A phenylalanine on a strand of our target, a YokE-like PH domain-containing protein, sits between two lysines, with more phenylalanines and a glycine-rich loop close by. This is the surface our nanobody faces. Every structure and outcome here is a computational prediction, and none has been tested by experiment.

Here is the target: MKIVDMIKQVEVKEQKTLSNPFKIGILPNDGGIIVGFPEAILEFDEDCFTIYTFDGLVKLVYEGFKFKFSFDDIKEVELGKYNFKDRYMKVVFDDDKFIAFNYHEKNKKYPNQAINMAKFFDLIERLSNN

And here is the starting nanobody: QVQLQESGGGLVQAGGSLRLSCAASGSIPNIYSMGWYRQAPGKEREFVATIYYNGYTNYADSVKGRFTISRDNAKNTVYLQMNSLKPEDTAVYYCAVTDGNFDYRGGEPDYWGQGTQVTVSS

Folding the sequences together gives this model.
Amino acid sequence: MKIVDMIKQVEVKEQKTLSNPFKIGILPNDGGIIVGFPEAILEFDEDCFTIYTFDGLVKLVYEGFKFKFSFDDIKEVELGKYNFKDRYMKVVFDDDKFIAFNYHEKNKKYPNQAINMAKFFDLIERLSNN
Amino acid sequence: QVQLQESGGGLVQAGGSLRLSCAASGSIPNIYSMGWYRQAPGKEREFVATIYYNGYTNYADSVKGRFTISRDNAKNTVYLQMNSLKPEDTAVYYCAVTDGNFDYRGGEPDYWGQGTQVTVSS
């Protein structure tokens, strides 16, 4: 499914325009806040980010499950390579619970994927360093 | 608001079985997960089992292979089948629910039931 179609599904159901949206994939981690391996859309502003999880494998459906996080609650961020093609981020919160996800850097049909992802990583890195 | 009602607790001999039920009512637009916690006298409340909206399950190591969690989505009801019960399973069992509109502020379940007593005699 195209990233723009995923964003549209969220915007229609939530009756809002998303801020800086980009696509992520939730990674399998024991004890992670978000279970399974859903594809998701992440949006963010200066104060918080929200992850909208999709159901399905081939045809992705947004059914209204969303997870909002404050940047102020972040204890630690880990960045790295997930595999040959993918990179990952692991965000650990003050209660030692976490989310971890992979991401693709570029998308030809959604150029803002790279732009919004870079903005998010720059913001979260600056906040986690202090 | 969500209200949770546990049932099915009671007294059982070691090696026996019980089935707990938890029915969720009230304003429940999207339940992310339903689960069970327990608290024995003088101990902290501990995780037992959770079932998520997508059918994934998670169990505490102490109950794996003996307990099975299941859900009836049409009734917003979660069940805990407890087999091969041991005296150390004696506790008040609490149902807990996490909302699908999740505002993360500490990782605790959003709603809790009042609890049901399970007592396993030797």
């Amino acid at each position: 499914m195209k990233i723009v179609d995923m964003i549209k599904q969220v915007e229609v159901k939530e009756q809002k325009t998303l801020s800086n949206p980009f696509k992520i994939g939730i990674l399998p981690n024991d004890g992670g806040i978000i279970v399974g391996f859903p594809e998701a859309i992440l949006e963010f502003d200066e104060d918080c980010f929200t992850i909208y999880t999709f159901d399905g494998l081939v045809k992705l459906v947004y059914e209204g499950f969303k997870f909002k996080f404050s940047f102020d609650d972040i204890k630690e961020v880990e960045l790295g390579k997930y595999n040959f093609k993918d990179r990952y981020m692991k965000v650990v919160f003050d209660d030692d619970k976490f989310i971890a996800f992979n991401y693709h850097e570029k998308n030809k049909k959604y150029p803002n994927q790279a732009i919004n992802m870079a903005k998010f990583f720059d913001l979260i890195e600056r906040l986690s360093n202090n | 608001q969500v209200q949770l009602q546990e049932s099915g607790g009671g007294l059982v001999q070691a090696g026996g079985s019980l089935r707990l039920s938890c029915a969720a009512s009230g304003s429940i637009p999207n339940i992310y997960s339903m689960g069970w916690y327990r608290q024995a006298p003088g101990k902290e409340r501990e995780f037992v089992a959770t079932i998520y909206y997508n059918g994934y399950t998670n169990y505490a190591d102490s109950v794996k292979g003996r307990f099975t969690i299941s859900r009836d989505n049409a009734k917003n009801t979660v069940y805990l089948q407890m087999n091969s019960l041991k005296p150390e399973d004696t506790a008040v069992y609490y149902c807990a629910v996490t909302d699908g509109n999740f505002d993360y502020r500490g990782g605790e379940p959003d709603y809790w039931g009042q609890g049901t007593q399970v007592t396993v005699s030797s």

Numbering runs sequentially along each chain, with no antibody scheme. Each mutant is made from the best design so far, which we call the parent.

We begin with Tyr53Met + Asn101Glu, and the result is a loss in predicted binding. In the parent, Tyr53 of CDR2 rests on target Phe65, and Asn101 of CDR3 on target Lys66. The mutant cannot be placed reliably, and we cannot separate the two substitutions, so both are dropped.

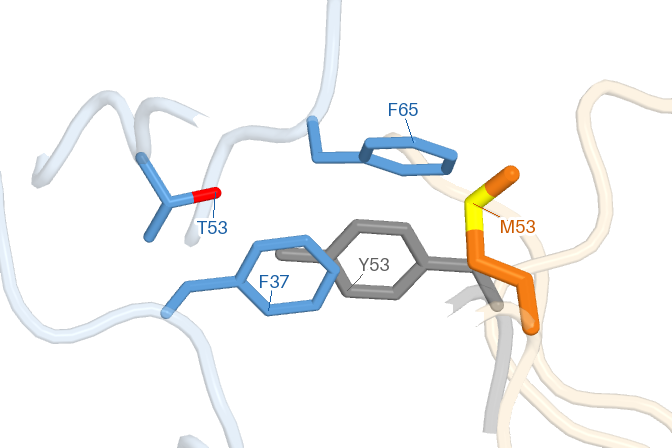
Tyr53Met, with the old side chain in gray, the new one in orange, and target Phe37, Thr53 and Phe65 in blue. Only one of the repeated predictions is pictured each time, with dashes for its possible hydrogen bonds; some don't hold up in repeat predictions, and the text doesn't count them.

Once Tyr52Asn is made, the modelled interaction is undermined. This CDR2 tyrosine lies against target Val35, and with asparagine no dependable pose emerges. A short polar side chain is probably poor cover for a valine.

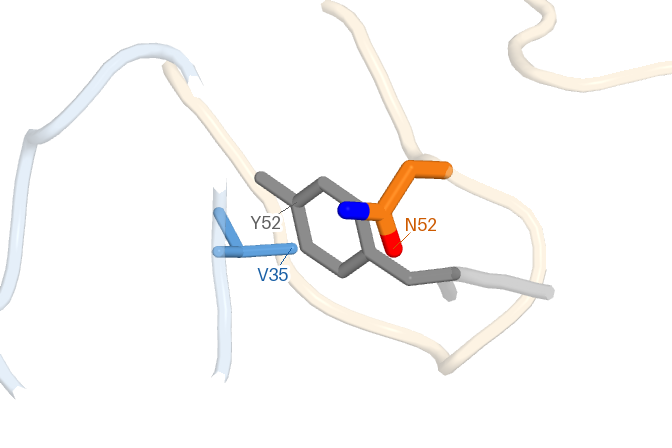
Tyr52Asn beside target Val35.

Should Ile31Trp be adopted, we expect the target to be held more weakly. The CDR1 isoleucine only grazes target Phe65. Tryptophan may be too bulky here, but the mutant's placement is too uncertain to tell.

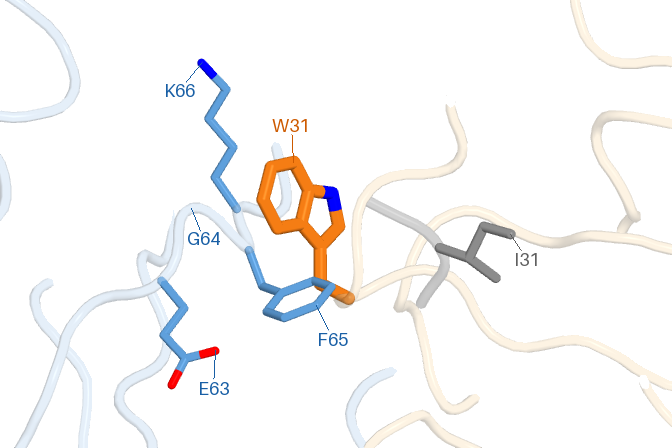
Ile31Trp laid onto the parent's pose, with target Glu63, Gly64, Phe65 and Lys66.

Asn30Arg, still built from the starting design, is predicted to be the stronger binder. The CDR1 asparagine touches target Phe65. Arginine keeps that contact and reaches target Glu63, lying against it and hydrogen bonding to its backbone. That reach seems to outweigh the like charge of target Lys13 nearby, and the loss of packing between binder Tyr104 and target Asp95. This becomes our parent.

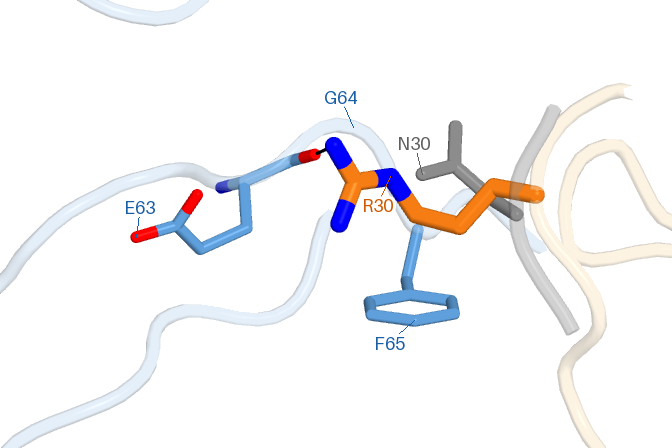
Asn30Arg with target Glu63, Gly64 and Phe65.

Think of Tyr32His as a large downgrade to predicted binding. Tyr32, in CDR1, hydrogen bonds to the backbone of target Val35 while nestling against target Val35, Phe65 and Phe67. Histidine yields no trustworthy pose, perhaps because it is too short and polar to do both jobs.

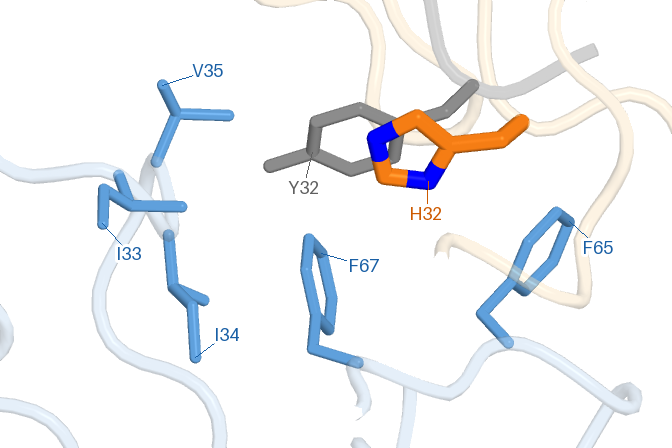
Tyr32His among target Ile33, Val35, Phe65 and Phe67.

The computed affinity of Asn58Arg, set against the parent, comes out ahead. This CDR2 asparagine has no lasting contact, whereas arginine reaches target Gly31. Length presumably helps it lie along the glycine-rich loop, and we carry it forward.

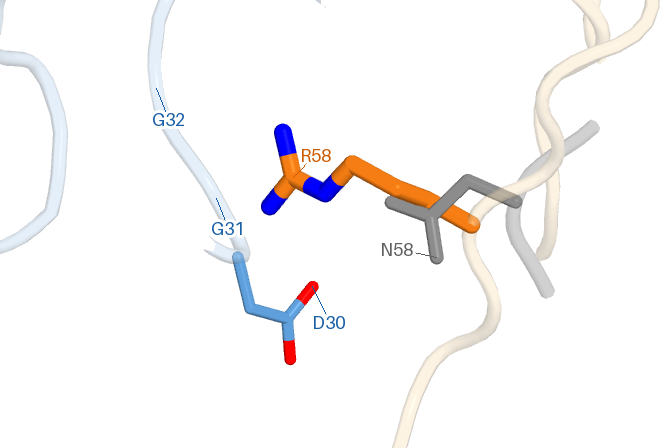
Asn58Arg near target Asp30, Gly31 and Gly32.

For Tyr104Asp, the result is a large loss in predicted binding. The CDR3 tyrosine sits among target Ile33, Phe69, Asp73, Phe93 and Lys97, hydrogen bonds to target Asp94, and pairs its backbone with target Lys68. Aspartate merely brushes that lysine. Binder Arg105 picks up target Phe69 and Phe93 and a salt bridge to Asp73, while binder Phe102 loses target Ile33. Apparently the rearrangement cannot replace the ring.

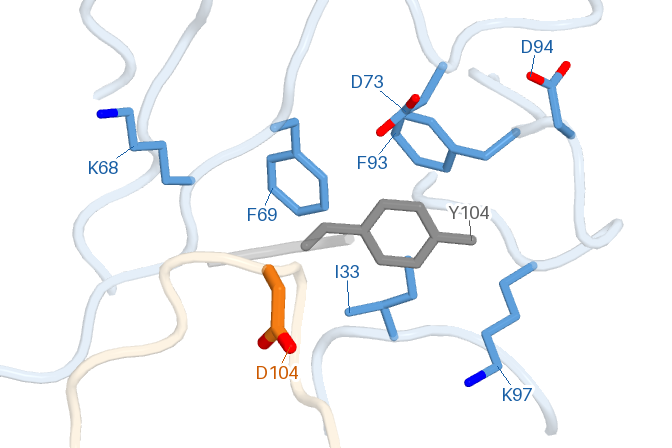
Tyr104Asp with target Ile33, Lys68, Phe69, Asp73, Phe93, Asp94 and Lys97.

Once Tyr53His is made, the modelled interaction is strengthened. Histidine keeps the tyrosine's contact with target Phe65, adds target Phe37, and hydrogen bonds to target Asp55. Binder Tyr32 now meets Phe37 too, and binder Asn54 bonds to the backbone of target Gly36. A smaller, polar ring may let these loops settle closer. His53 joins the parent.

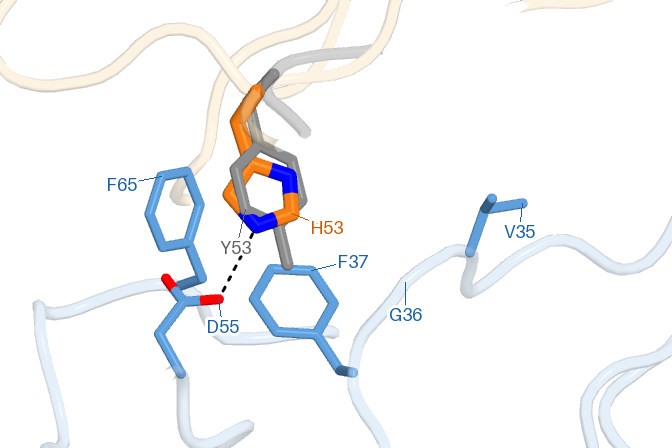
Tyr53His with target Gly36, Phe37, Asp55 and Phe65.

Should Tyr52Arg be adopted, we expect a far weaker hold on the target. Arginine still touches target Val35 and adds target Pro38 and a salt bridge to Asp55. But the pose shifts. Binder Tyr32 and Thr50 gain target Val35, while Tyr32 loses its bond to the backbone of target Ile33, and both Tyr32 and His53 lose target Phe37. The salt bridge seems not to repay that disruption.

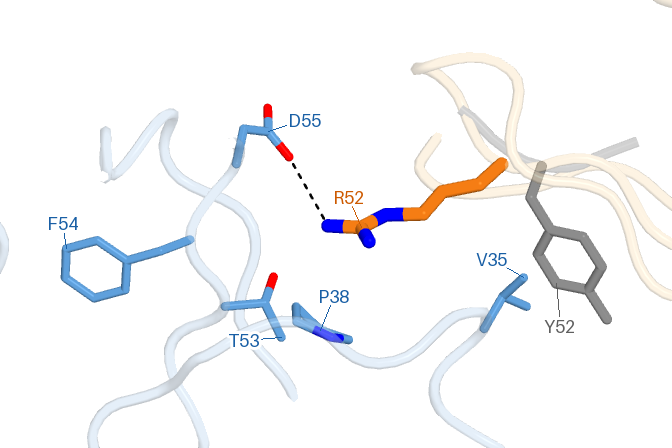
Tyr52Arg with target Val35, Pro38 and Asp55.

Phe102Tyr + Asp103Glu is predicted to be a stronger binder than its parent. In CDR3, either ring at 102 lies on target Ile33, Phe67 and Phe69, with backbone bonds to target Lys66 and Lys68. The longer glutamate settles against Lys68, which aspartate scarcely reached. That could explain the gain, but neither substitution is tested alone, and both go forward.

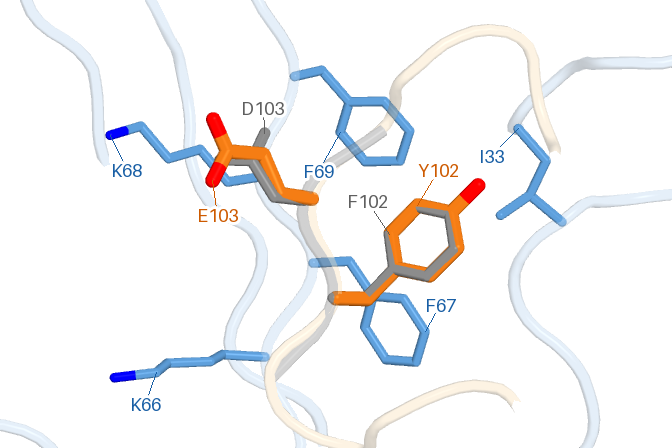
Phe102Tyr + Asp103Glu with target Ile33 and Lys66 through Phe69.

Think of Tyr32Ile + Gly107Ala as a steep downgrade to computed binding. Isoleucine keeps target Phe65 and Phe67 but gives up Phe37 and the hydrogen bonds to the target backbone at Ile33 and Val35. In CDR3, alanine firms up a faint contact with target Lys97, whose positive charge is now also near binder Arg58. Losing the tyrosine is the likelier cause, though this pair cannot prove it.

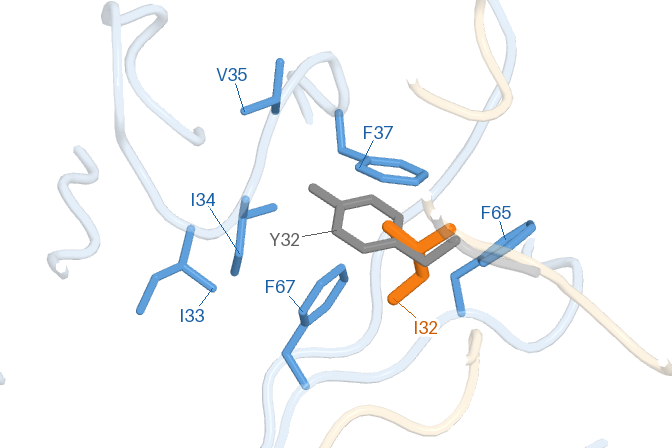
Tyr32Ile with target Ile33, Val35, Phe37, Phe65 and Phe67.

The predicted affinity of Tyr56Phe comes out about even. Either ring at this CDR2 position leans on target Val35, suggesting that the hydroxyl contributes little. The parent keeps its tyrosine.

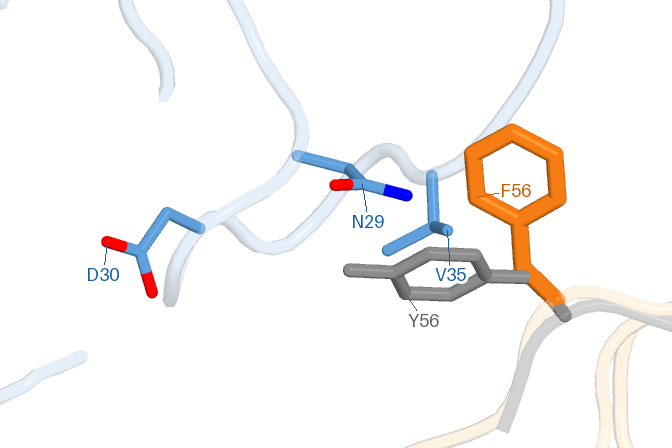
Tyr56Phe near target Asn29, Asp30 and Val35.

For Asn101Asp, the result is near parity in modelled binding. Aspartate retains the asparagine's contact with target Lys66 and adds a salt bridge to it. The cost of taking water away from both charges may cancel their attraction. We stay with asparagine.

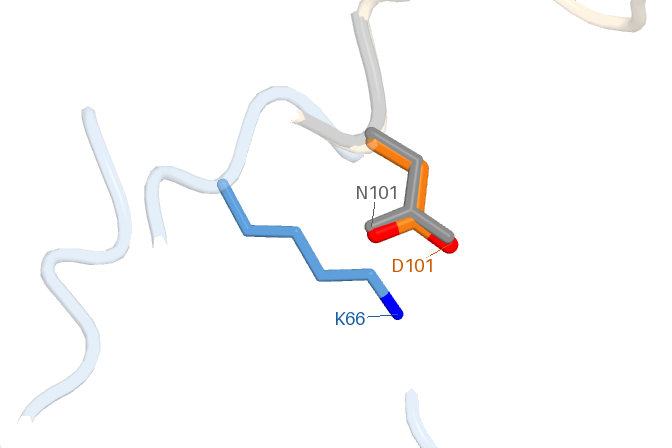
Asn101Asp beside target Lys66.

Once Tyr102Gly is made, the predicted interaction is severely undermined. The backbone bonds to target Lys66 and Lys68 survive, but the packing against target Ile33, Phe67 and Phe69 is gone. Binder Tyr32 also loses target Ile33 and Phe37, and binder Arg30 is no longer near target Lys13. Backbone pairing alone appears insufficient.

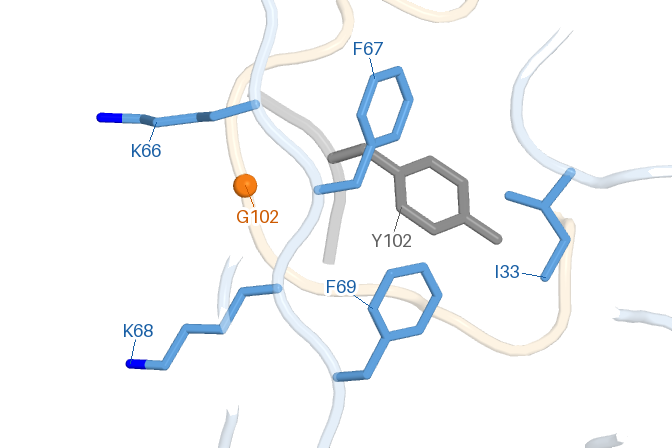
Tyr102Gly with target Ile33 and Lys66 through Phe69.

Should Tyr32Val be adopted, we expect the target to be held far more weakly. Like isoleucine, valine keeps target Phe65 and Phe67 but misses Phe37 and the bonds to the Ile33 and Val35 backbone. Binder Arg30 also slips off target Gly64. With no second substitution involved, we can infer that a small greasy side chain is not enough here.

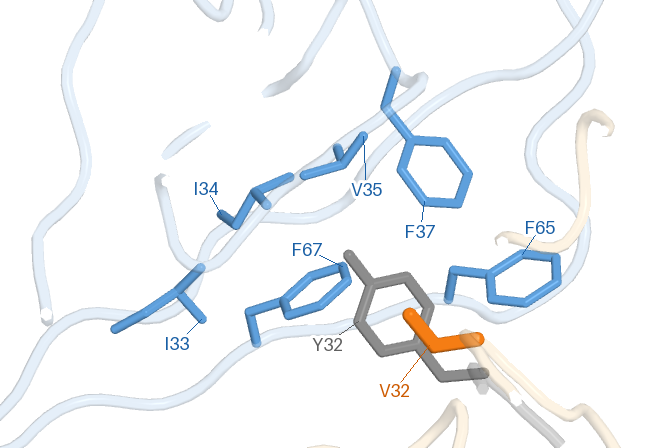
Tyr32Val with target Ile33, Val35, Phe37, Phe65 and Phe67.

Arg30Phe + Gly107Glu is modelled as a weaker binder than the parent. Phenylalanine stays on target Gly64 and Phe65 and removes the like charge near target Lys13, but forfeits the bond to the backbone of target Glu63. Glutamate, like glycine, only skims target Lys97. The lost bond is a plausible cause, although either substitution could contribute.

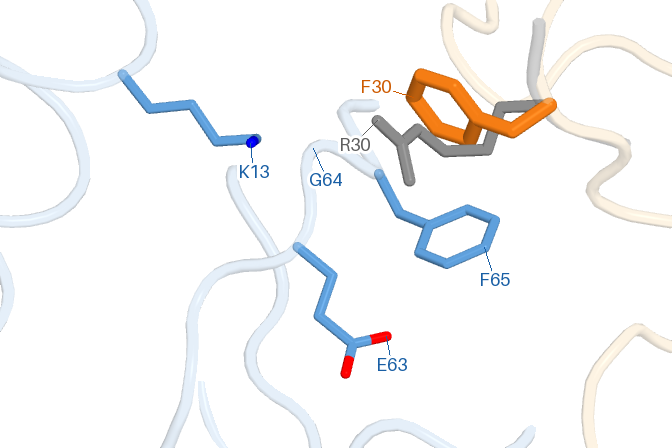
Arg30Phe with target Lys13, Glu63, Gly64 and Phe65.

Think of Tyr102Arg as a major downgrade to predicted binding. Of the tyrosine's contacts, only the backbone bond to target Lys68 remains. Binder Tyr32 loses target Ile33 and Phe37, and binder Arg30 loses target Gly64. New hydrogen bonds from binder Asn54 to target Val35 and binder Tyr104 to target Asp95 do not compensate. A charged side chain probably suits this hydrophobic patch poorly.

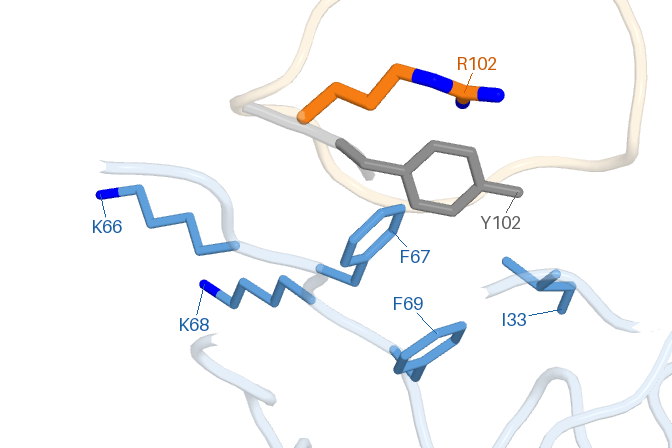
Tyr102Arg with target Ile33 and Lys66 through Phe69.

The computed affinity of Tyr56Pro + Tyr102Arg comes out far behind. Proline retains the contact with target Val35. Arginine here keeps the backbone pairing and target Phe67, but loses Ile33 and Phe69. Binder Tyr104 gains a bond to target Asp95, while Tyr32 loses its bond to target Ile33, and Tyr32 and His53 both leave target Phe37. Since arginine alone already costs so much, we cannot judge the proline.

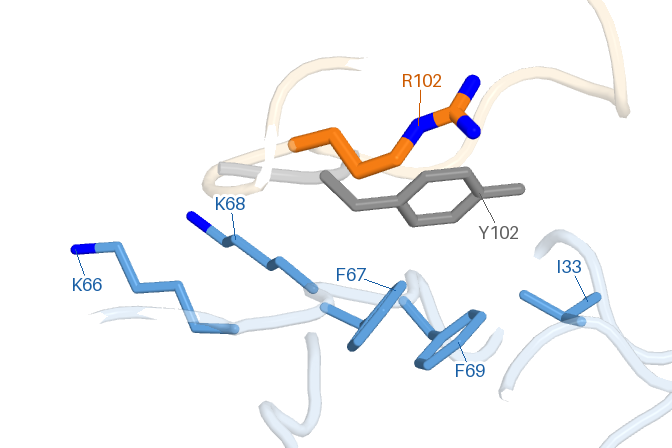
Tyr102Arg in the double mutant, with target Ile33 and Lys66 through Phe69.

Our best design therefore carries Asn30Arg + Tyr53His + Asn58Arg + Phe102Tyr + Asp103Glu. Its interface is modelled with confidence, and its predicted binding is far better than at the start.

Here is its sequence: QVQLQESGGGLVQAGGSLRLSCAASGSIPRIYSMGWYRQAPGKEREFVATIYHNGYTRYADSVKGRFTISRDNAKNTVYLQMNSLKPEDTAVYYCAVTDGNYEYRGGEPDYWGQGTQVTVSS

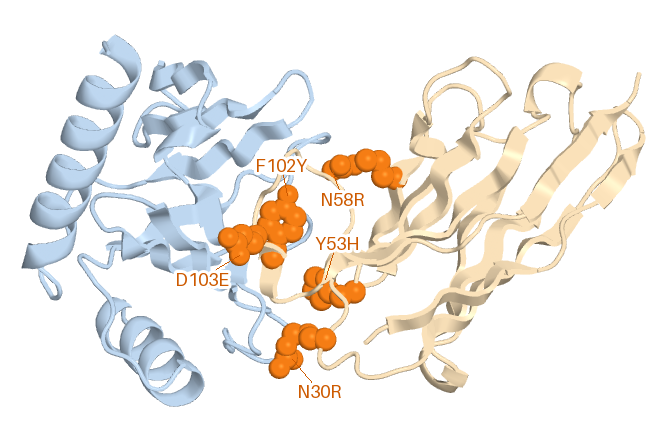
The final complex, with the target in pale blue, the binder in pale orange, and side chains that differ from the start as orange spheres.

So what does this target want? Above all, the predictions favor aromatic rings at binder positions 32, 102 and 104. Tyr32 touches the target's phenylalanines while bonding to its loop backbone. Tyrosine or phenylalanine at 102, together with Tyr104, covers the patch around target Ile33 and Phe69, as the CDR3 backbone pairs with target Lys66 and Lys68.

Around that core, they favor tyrosine at 52 and either ring at 56 against target Val35, and histidine at 53 toward target Phe37 and Asp55. They also favor arginines at 30 and 58, long enough to bond to the target backbone at Glu63 and Gly32, and glutamate at 103, at least alongside Tyr102.

They disfavor trading the rings at 32, 52, 102 or 104 for smaller or charged side chains, and putting tryptophan at 31. And be wary of judging a substitution by a new salt bridge, because none of the mutants that gain one improves predicted binding.